# Reading a nanobody's interface with a TlpA family reductase

The surface covered by this nanobody is a patch of loops and neighboring helices on a TlpA family protein disulfide reductase from Bacteroidota. It mixes exposed aromatic side chains, lysines and accessible backbone. Every structure and binding verdict here comes from computation, not experiment.

Target sequence: MKNLFLMLLAASLFVSCGDKVSSKERQQSSVEVEDNQSNYALDVYNFEGFESFLSRKDDKTYVINFWATWCAPCIKELPYFEIVNKKYSGNNVEVILVSLDFPKQYEKKLIPFIEKKKLESKVIALDDPKMNDWIPKIDEDWSGAIPATIIYNKDKSQFYERSFNLEELENELKQFITL

Starting binder: EVQLQASGGGLVQAGGSLRLSCAASGRIDDDAPLAWFRQAPGKEREFVTAIVWPSFALSYTDSVKGRFTISRDNAKNTVYLEMNSLKPEDTAVYYCATLDDDDYGTLDGSDDDTYWGQGTQVTVSS

Numbering is sequential along each chain, not by an antibody scheme. At the start, the binder's CDR2 loop lies against target Trp70 and Phe102 and pairs with the backbone of target Ile146, while CDR3 reaches target Lys104 and Gln105. Each round mutates the binder and is compared with the working design, the best so far.

## CDR3 and the backbone pairing of CDR2

Round 1. Do p.Asp103Tyr and p.Tyr104Leu, both in CDR3, tend to improve or spoil binding?

Prediction: They seem to do neither. Binder Asp103 has no stable partner, and tyrosine only grazes target Ala72. Position 104 trades target Gln105 for Lys109 as the binder shifts. This looks like an even exchange, and the starting design stays.

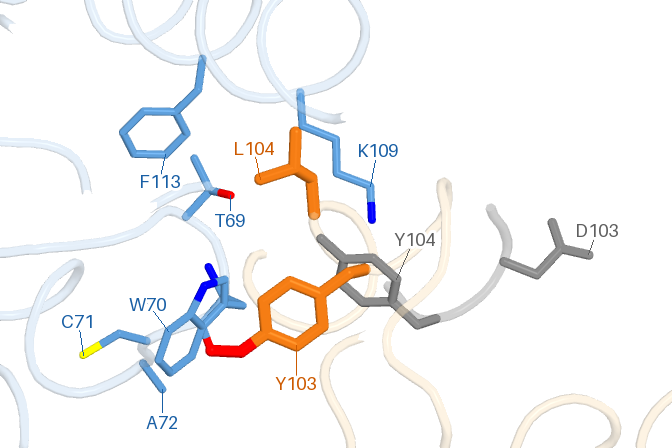
Mutations p.Tyr104Leu and p.Asp103Tyr near target Trp70, Ala72 and Lys109, with the old binder overlaid on the new pose, old side chains gray, new ones orange and target residues blue. In every panel, a dashed line is a polar contact in that particular model; some don't hold up in repeat predictions, and the text doesn't count them.

Round 2. Does the binder bind better with p.Ser59Phe in CDR2 and p.Asp102Trp in CDR3?

Prediction: No, worse, and the variant cannot be placed reliably. Binder Ser59 touches target Ile146 and hydrogen-bonds to its backbone, whereas binder Asp102 only brushes target Lys108. Losing the hydroxyl is a plausible cause, but either bulky ring could be responsible.

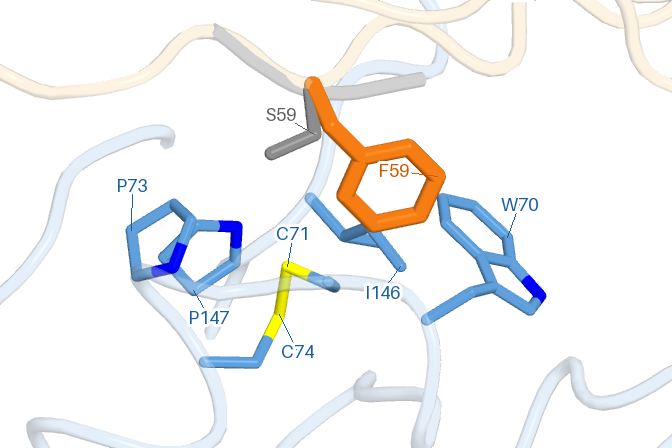
Mutation p.Ser59Phe, overlaid on the earlier pose, near target Cys71, Pro73 and Ile146.

Round 3. If a variant with p.Phe56Trp and p.Leu58Thr in CDR2 were built, would it beat the working design?

Prediction: Most likely, yes. Binder Thr58 keeps the backbone bond to target Ile146 but gives up leucine's contact with target Trp70. Binder Phe56 lies against target Met131, Ile135, Ser143 and Gly144, while tryptophan finds no consistent partner here. The gain may come from a shift in pose, which brings binder Pro54 and Ser55 onto target Phe102. Both mutations carry forward.

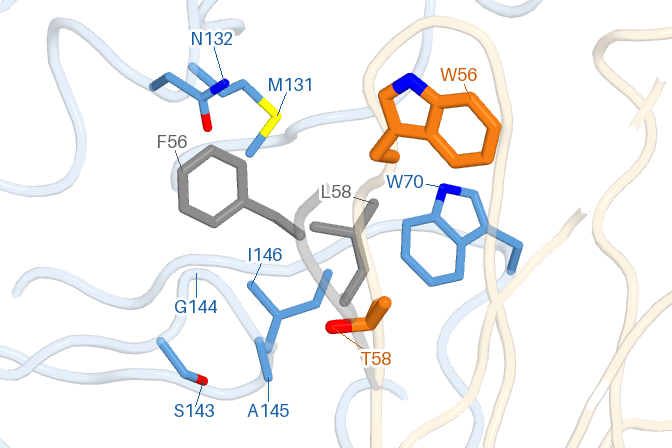
Mutations p.Leu58Thr and p.Phe56Trp beside target Trp70, Met131 and Ile146.

## Around target Phe102 and Trp70

Round 4. Suppose someone swapped in p.Asp31Asn in CDR1 and p.Ser55Phe in CDR2. Would that be an upgrade?

Prediction: No, a downgrade. Binder residue 31 stays against target Phe102 but loses its salt bridge to target Lys104, although binder Asp29 forms one instead. Binder Ser55 touches target Phe102 and Met131; phenylalanine merely skims target Asn132 and Ser143. The ring may fit poorly, though the pair cannot be separated.

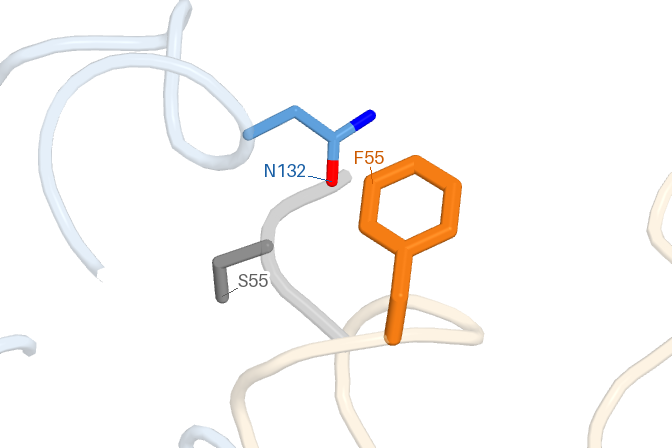
Mutation p.Ser55Phe near target Asn132, with the old binder overlaid on the new pose.

Round 5. Would you expect p.Val52Glu in CDR2 and p.Asp101Glu in CDR3 to help the binder engage?

Prediction: No, engagement seems unaffected. Binder Glu52 keeps valine's contacts with target Trp70 and Phe102 and adds hydrogen bonds to both, but brings negative charge near target Asp101. Binder residue 101 loses its salt bridge to target Lys108. Gains and costs may cancel.

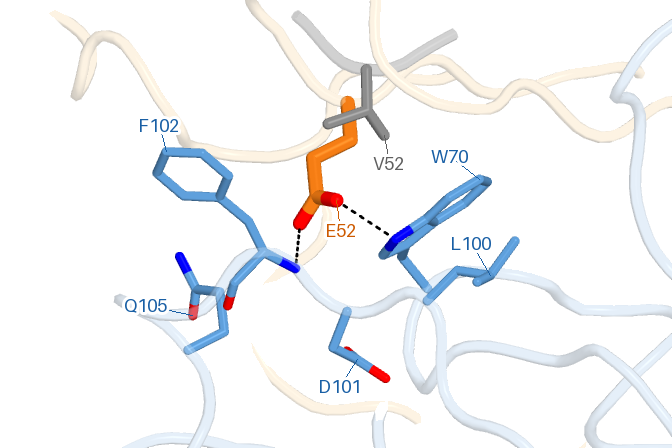
Mutation p.Val52Glu among target Trp70, Asp101 and Phe102.

Round 6. What is the call on p.Thr58Ser in CDR2 with p.Asp101Leu in CDR3: keep, cut or indifferent?

Prediction: Indifferent; binding is flat. The pose shifts, but binder Ser58 preserves the backbone bond to target Ile146. Leucine at binder position 101 replaces the bridge to target Lys108 with glancing contacts, again suggesting that this bridge is dispensable.

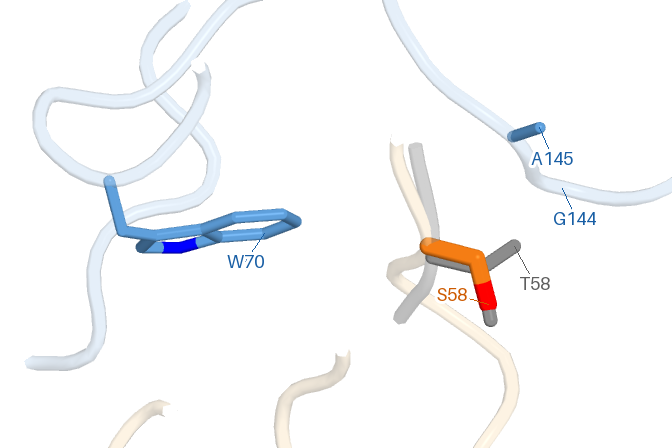
Mutation p.Thr58Ser beside target Trp70, Gly144 and Ala145.

Round 7. Are p.Val52Lys and p.Thr58Val, both in CDR2, likely to improve binding or spoil it?

Prediction: They spoil it badly. Binder Lys52 still touches target Trp70 and Phe102, and binder Val58 keeps its backbone bond while adding contact with target Ala145. These contacts do not explain the drop. A positive charge confined between aromatic rings could be costly, as could replacing threonine's hydroxyl with a methyl group.

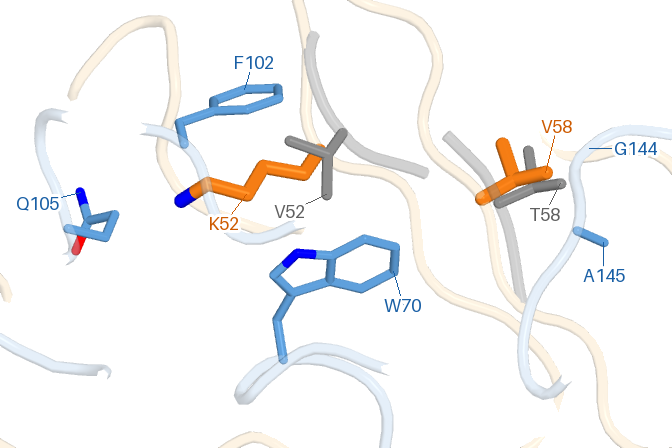
Mutations p.Thr58Val and p.Val52Lys near target Trp70, Phe102 and Ala145.

Round 8. Is the target bound better with p.Val52Asn in CDR2 and p.Leu99Trp in CDR3?

Prediction: Yes, far better. Binder Leu99 only grazes target Trp70, whereas tryptophan spreads across target Thr69, Trp70, Gln105 and Lys109. Binder Asn52 stays on target Trp70 and exchanges contact with target Phe102 for a hydrogen bond to target Gln105. The CDR3 backbone also gains hydrogen bonds to target Lys109, so the broad ring may help seat the loop. Both mutations join the working design and share the credit.

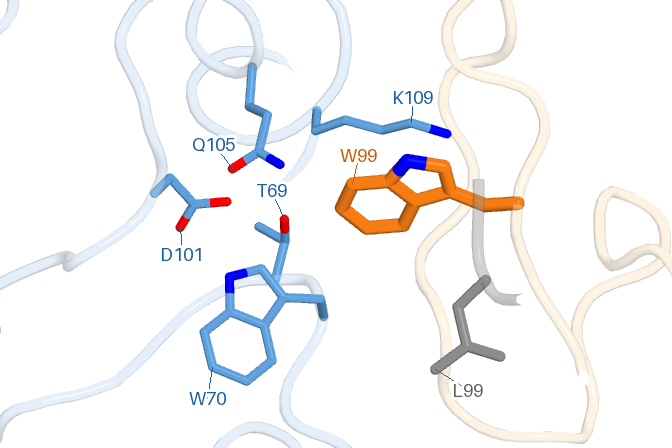
Mutation p.Leu99Trp among target Thr69, Trp70, Gln105 and Lys109.

## CDR1 and the loops beside it

Round 9. Would a variant carrying p.Asp31Tyr in CDR1 and p.Thr58Ala in CDR2 outdo the working design?

Prediction: Probably not; they would be even. Binder Tyr31 loses the salt bridge to target Lys104 but rests against that lysine and target Phe102, and its backbone bonds to target Gln105. Binder Ala58 retains the pairing with target Ile146. Neither the charge at 31 nor the hydroxyl at 58 appears essential.

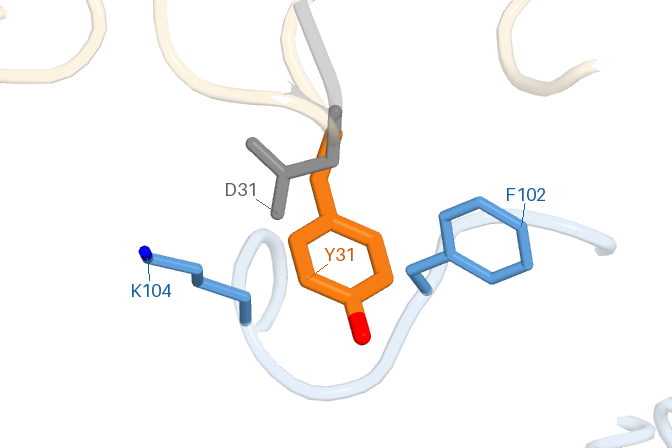
Mutation p.Asp31Tyr beside target Phe102 and Lys104.

Round 10. Suppose p.Thr58Leu in CDR2 and p.Asp108Trp in CDR3 went in. Is that an upgrade?

Prediction: No, a large downgrade. Binder Leu58 keeps its backbone bond and touches target Ala145, as valine does. Binder residue 108 goes from brushing target Ala72 to contacting target Trp70 and bonding to its backbone. However, binder Trp99 loses target Gln105, and binder Thr106 loses target Thr69 and Ile75. The added bulk may unseat CDR3.

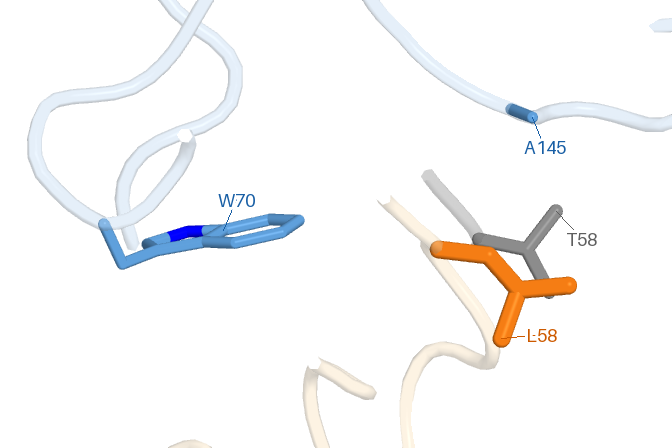
Mutation p.Thr58Leu next to target Trp70 and Ala145.

Round 11. Should p.Pro33Ile in CDR1 and p.Pro54Ser in CDR2 help the binder engage?

Prediction: No, they should hinder it severely. Isoleucine keeps proline's contact with target Trp70, but binder Ser54 largely loses target Phe102. Binder Asn52 also lets go of target Trp70 and Gln105. Proline restricts the backbone, so these mutations may loosen the loops that present those residues.

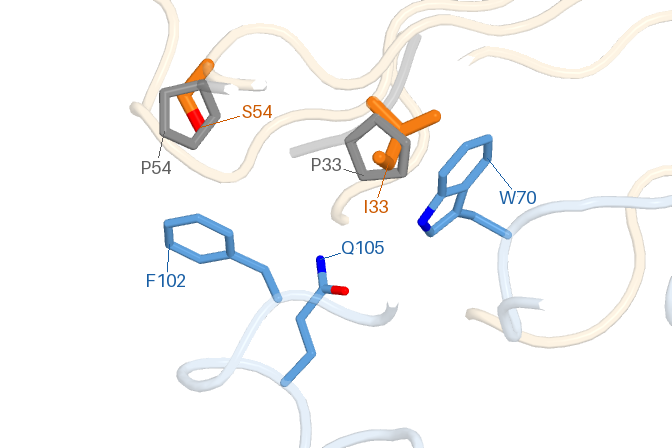
Mutations p.Pro33Ile and p.Pro54Ser near target Trp70, Phe102 and Gln105.

Round 12. Keep, cut or indifferent for p.Asp29Ile and p.Pro33Ser in CDR1?

Prediction: Indifferent; binding holds level. Binder residue 29 loses its bridge to target Lys104 and finds no replacement. Binder Ser33 stays against target Trp70 and adds a hydrogen bond to target Gln105. Proline thus seems optional at 33, which points to isoleucine's bulk or the loss of binder Pro54 in the previous round.

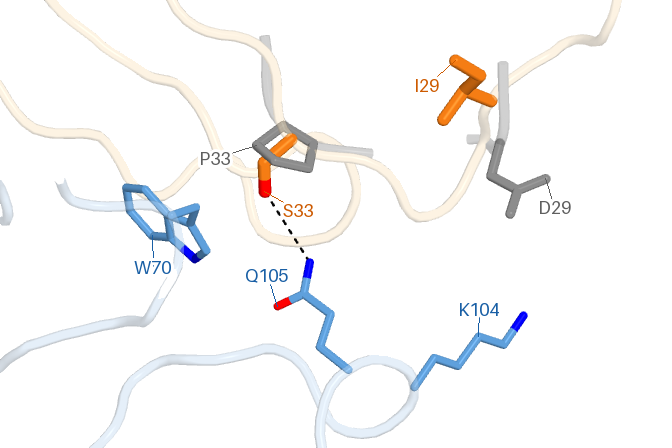
Mutations p.Pro33Ser and p.Asp29Ile near target Trp70, Lys104 and Gln105.

## Target Met131 and the interface rim

Round 13. Do p.Ala50Ser and p.Ser55Gln in CDR2 tend to strengthen or weaken binding?

Prediction: Apparently neither. Binder residue 50 swaps nonpolar contact with target Trp70 for a hydrogen bond to its backbone. Binder residue 55, which only skims target Met131 as serine, reaches target Phe102 and Pro129 as glutamine. The cost of shedding water from these polar groups may offset the new contacts.

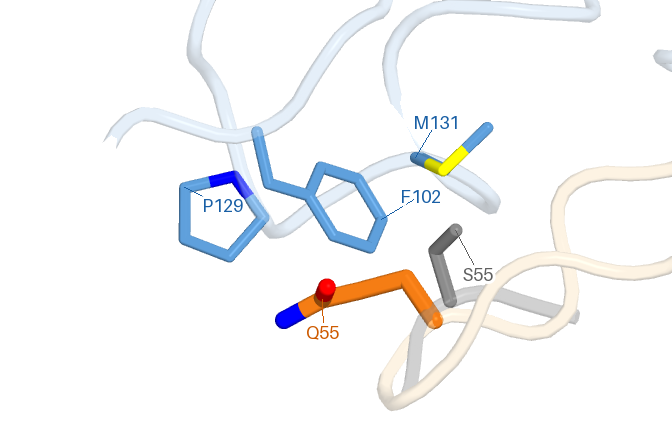
Mutation p.Ser55Gln among target Phe102, Pro129 and Met131.

Round 14. Does the binder do better with p.Asp29Gln in CDR1 and p.Asp108Asn in CDR3?

Prediction: No, about the same. The amides give up a salt bridge to target Lys104 and a faint touch on target Ala72, respectively, and gain no lasting contact. Water competes for exposed charges, which may be why the bridge counts for little.

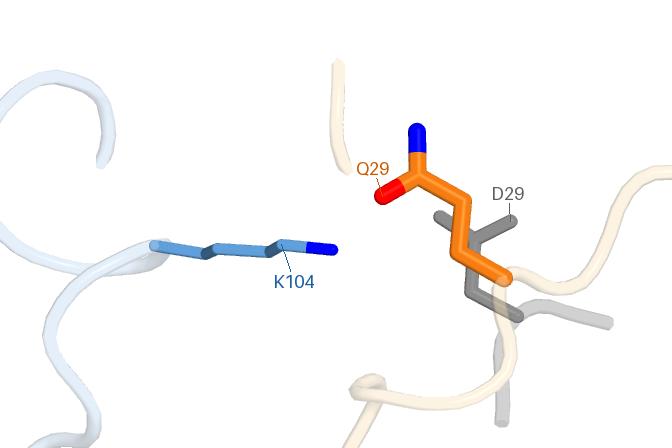
Mutation p.Asp29Gln near target Lys104.

Round 15. Assuming p.Ala57Leu in CDR2 and p.Asp103Gly in CDR3 were made, would the variant beat the working design?

Prediction: Most likely, yes. Binder Ala57 touches only target Trp70, while leucine also reaches target Leu100 and Met131, a nonpolar patch suited to its side chain. Binder Gly103 keeps the backbone hydrogen bond to target Lys109. Better filling of the patch is a reasonable explanation, though glycine may also ease the CDR3 turn. Both carry forward.

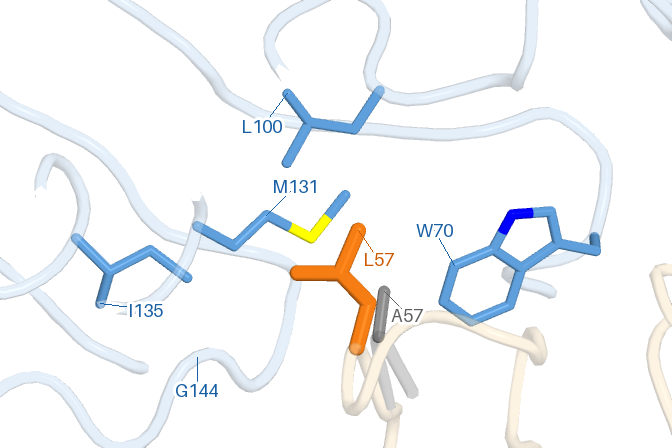
Mutation p.Ala57Leu among target Trp70, Leu100 and Met131.

## CDR3 along target Thr69, Lys108 and Lys109

Round 16. Would swapping in p.Thr58Ile in CDR2 and p.Trp99Thr in CDR3 be an upgrade?

Prediction: No, a steep downgrade. Binder Ile58 keeps the bond to target Ile146. Threonine at 99 abandons target Thr69, Trp70 and Gln105 and only grazes target Lys109, while binder Leu107 loses its backbone pairing with target Thr69. This supports an anchoring role for tryptophan, although isoleucine may add to the loss.

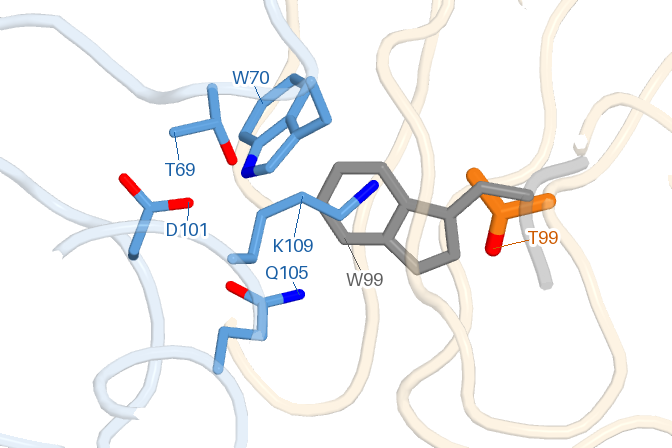
Mutation p.Trp99Thr near target Thr69, Trp70, Gln105 and Lys109.

Round 17. Would you expect p.Ser55Thr in CDR2 and p.Tyr104Thr in CDR3 to aid engagement?

Prediction: No, it seems unchanged. Binder residue 55 keeps target Met131 but loses target Phe102, and binder residue 104 keeps target Pro112 but loses target Lys108. Both lost contacts appear peripheral.

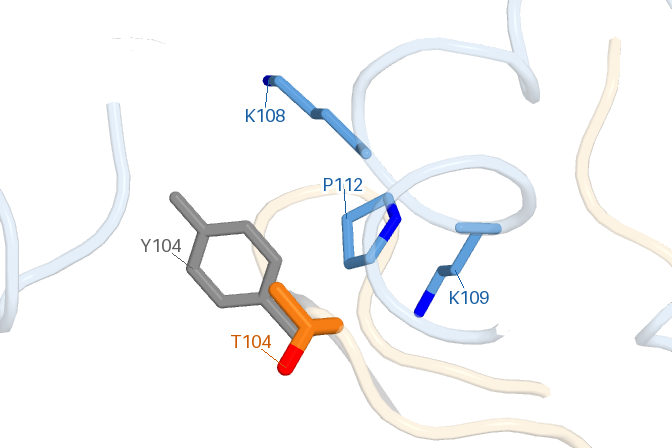
Mutation p.Tyr104Thr beside target Lys108, Lys109 and Pro112.

Round 18. What is your call on p.Asp101Ser and p.Asp102Gly in CDR3: keep, cut or indifferent?

Prediction: Indifferent; binding is flat. Before and after, binder residue 101 only brushes target Lys108 and Lys109, and binder residue 102 brushes target Lys108. Binder Asp31 trades its bridge to target Lys104 for a backbone bond to target Gln105. Acidic side chains seem optional here despite the nearby lysines.

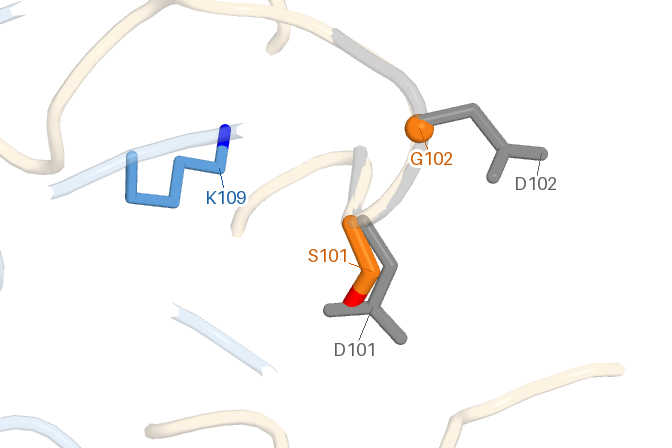
Mutations p.Asp101Ser and p.Asp102Gly near target Lys109.

## What the target wants

The best design comes from round 15 and combines p.Val52Asn, p.Phe56Trp, p.Ala57Leu, p.Leu58Thr, p.Leu99Trp and p.Asp103Gly. It is predicted to bind far better than the starting binder, with a confidently modelled interface.

Final binder: EVQLQASGGGLVQAGGSLRLSCAASGRIDDDAPLAWFRQAPGKEREFVTAINWPSWLTSYTDSVKGRFTISRDNAKNTVYLEMNSLKPEDTAVYYCATWDDDGYGTLDGSDDDTYWGQGTQVTVSS

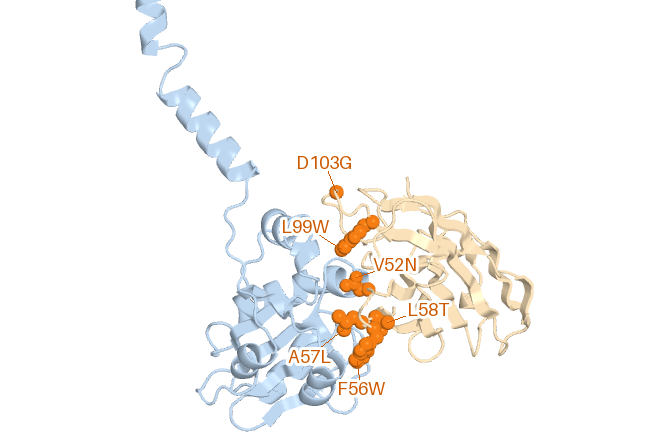
The whole final complex, with the target pale blue, the binder pale orange and side chains that differ from the start shown as orange spheres.

The predictions favor surrounding target Trp70 with a broad aromatic ring at binder position 99, leucine at 57 and a neutral amide at 52. In the final model, binder Asn52 and Pro54 cover target Phe102, and binder Trp56 settles against target Met131 and Ile135 and hydrogen-bonds to target Asn132. Because mutations come in pairs, each preference is an inference.

Backbone interactions also carry the modelled interface: binder Thr58 and Ser59 bond to target Ile146, binder Leu107 pairs with target Thr69, and the CDR3 backbone holds target Lys109. Threonine, serine or alanine suits binder position 58, whereas valine, leucine and isoleucine each appear in a variant predicted to be far worse.

The predictions also argue against shrinking binder Trp99 or replacing Pro54, and against lysine at 52, isoleucine at 33 and large rings at 55, 59, 102 or 108. Salt bridges to target Lys104 and Lys108 seem expendable. What they favor is a close fit around target Trp70 and Phe102 with the backbone bonds intact.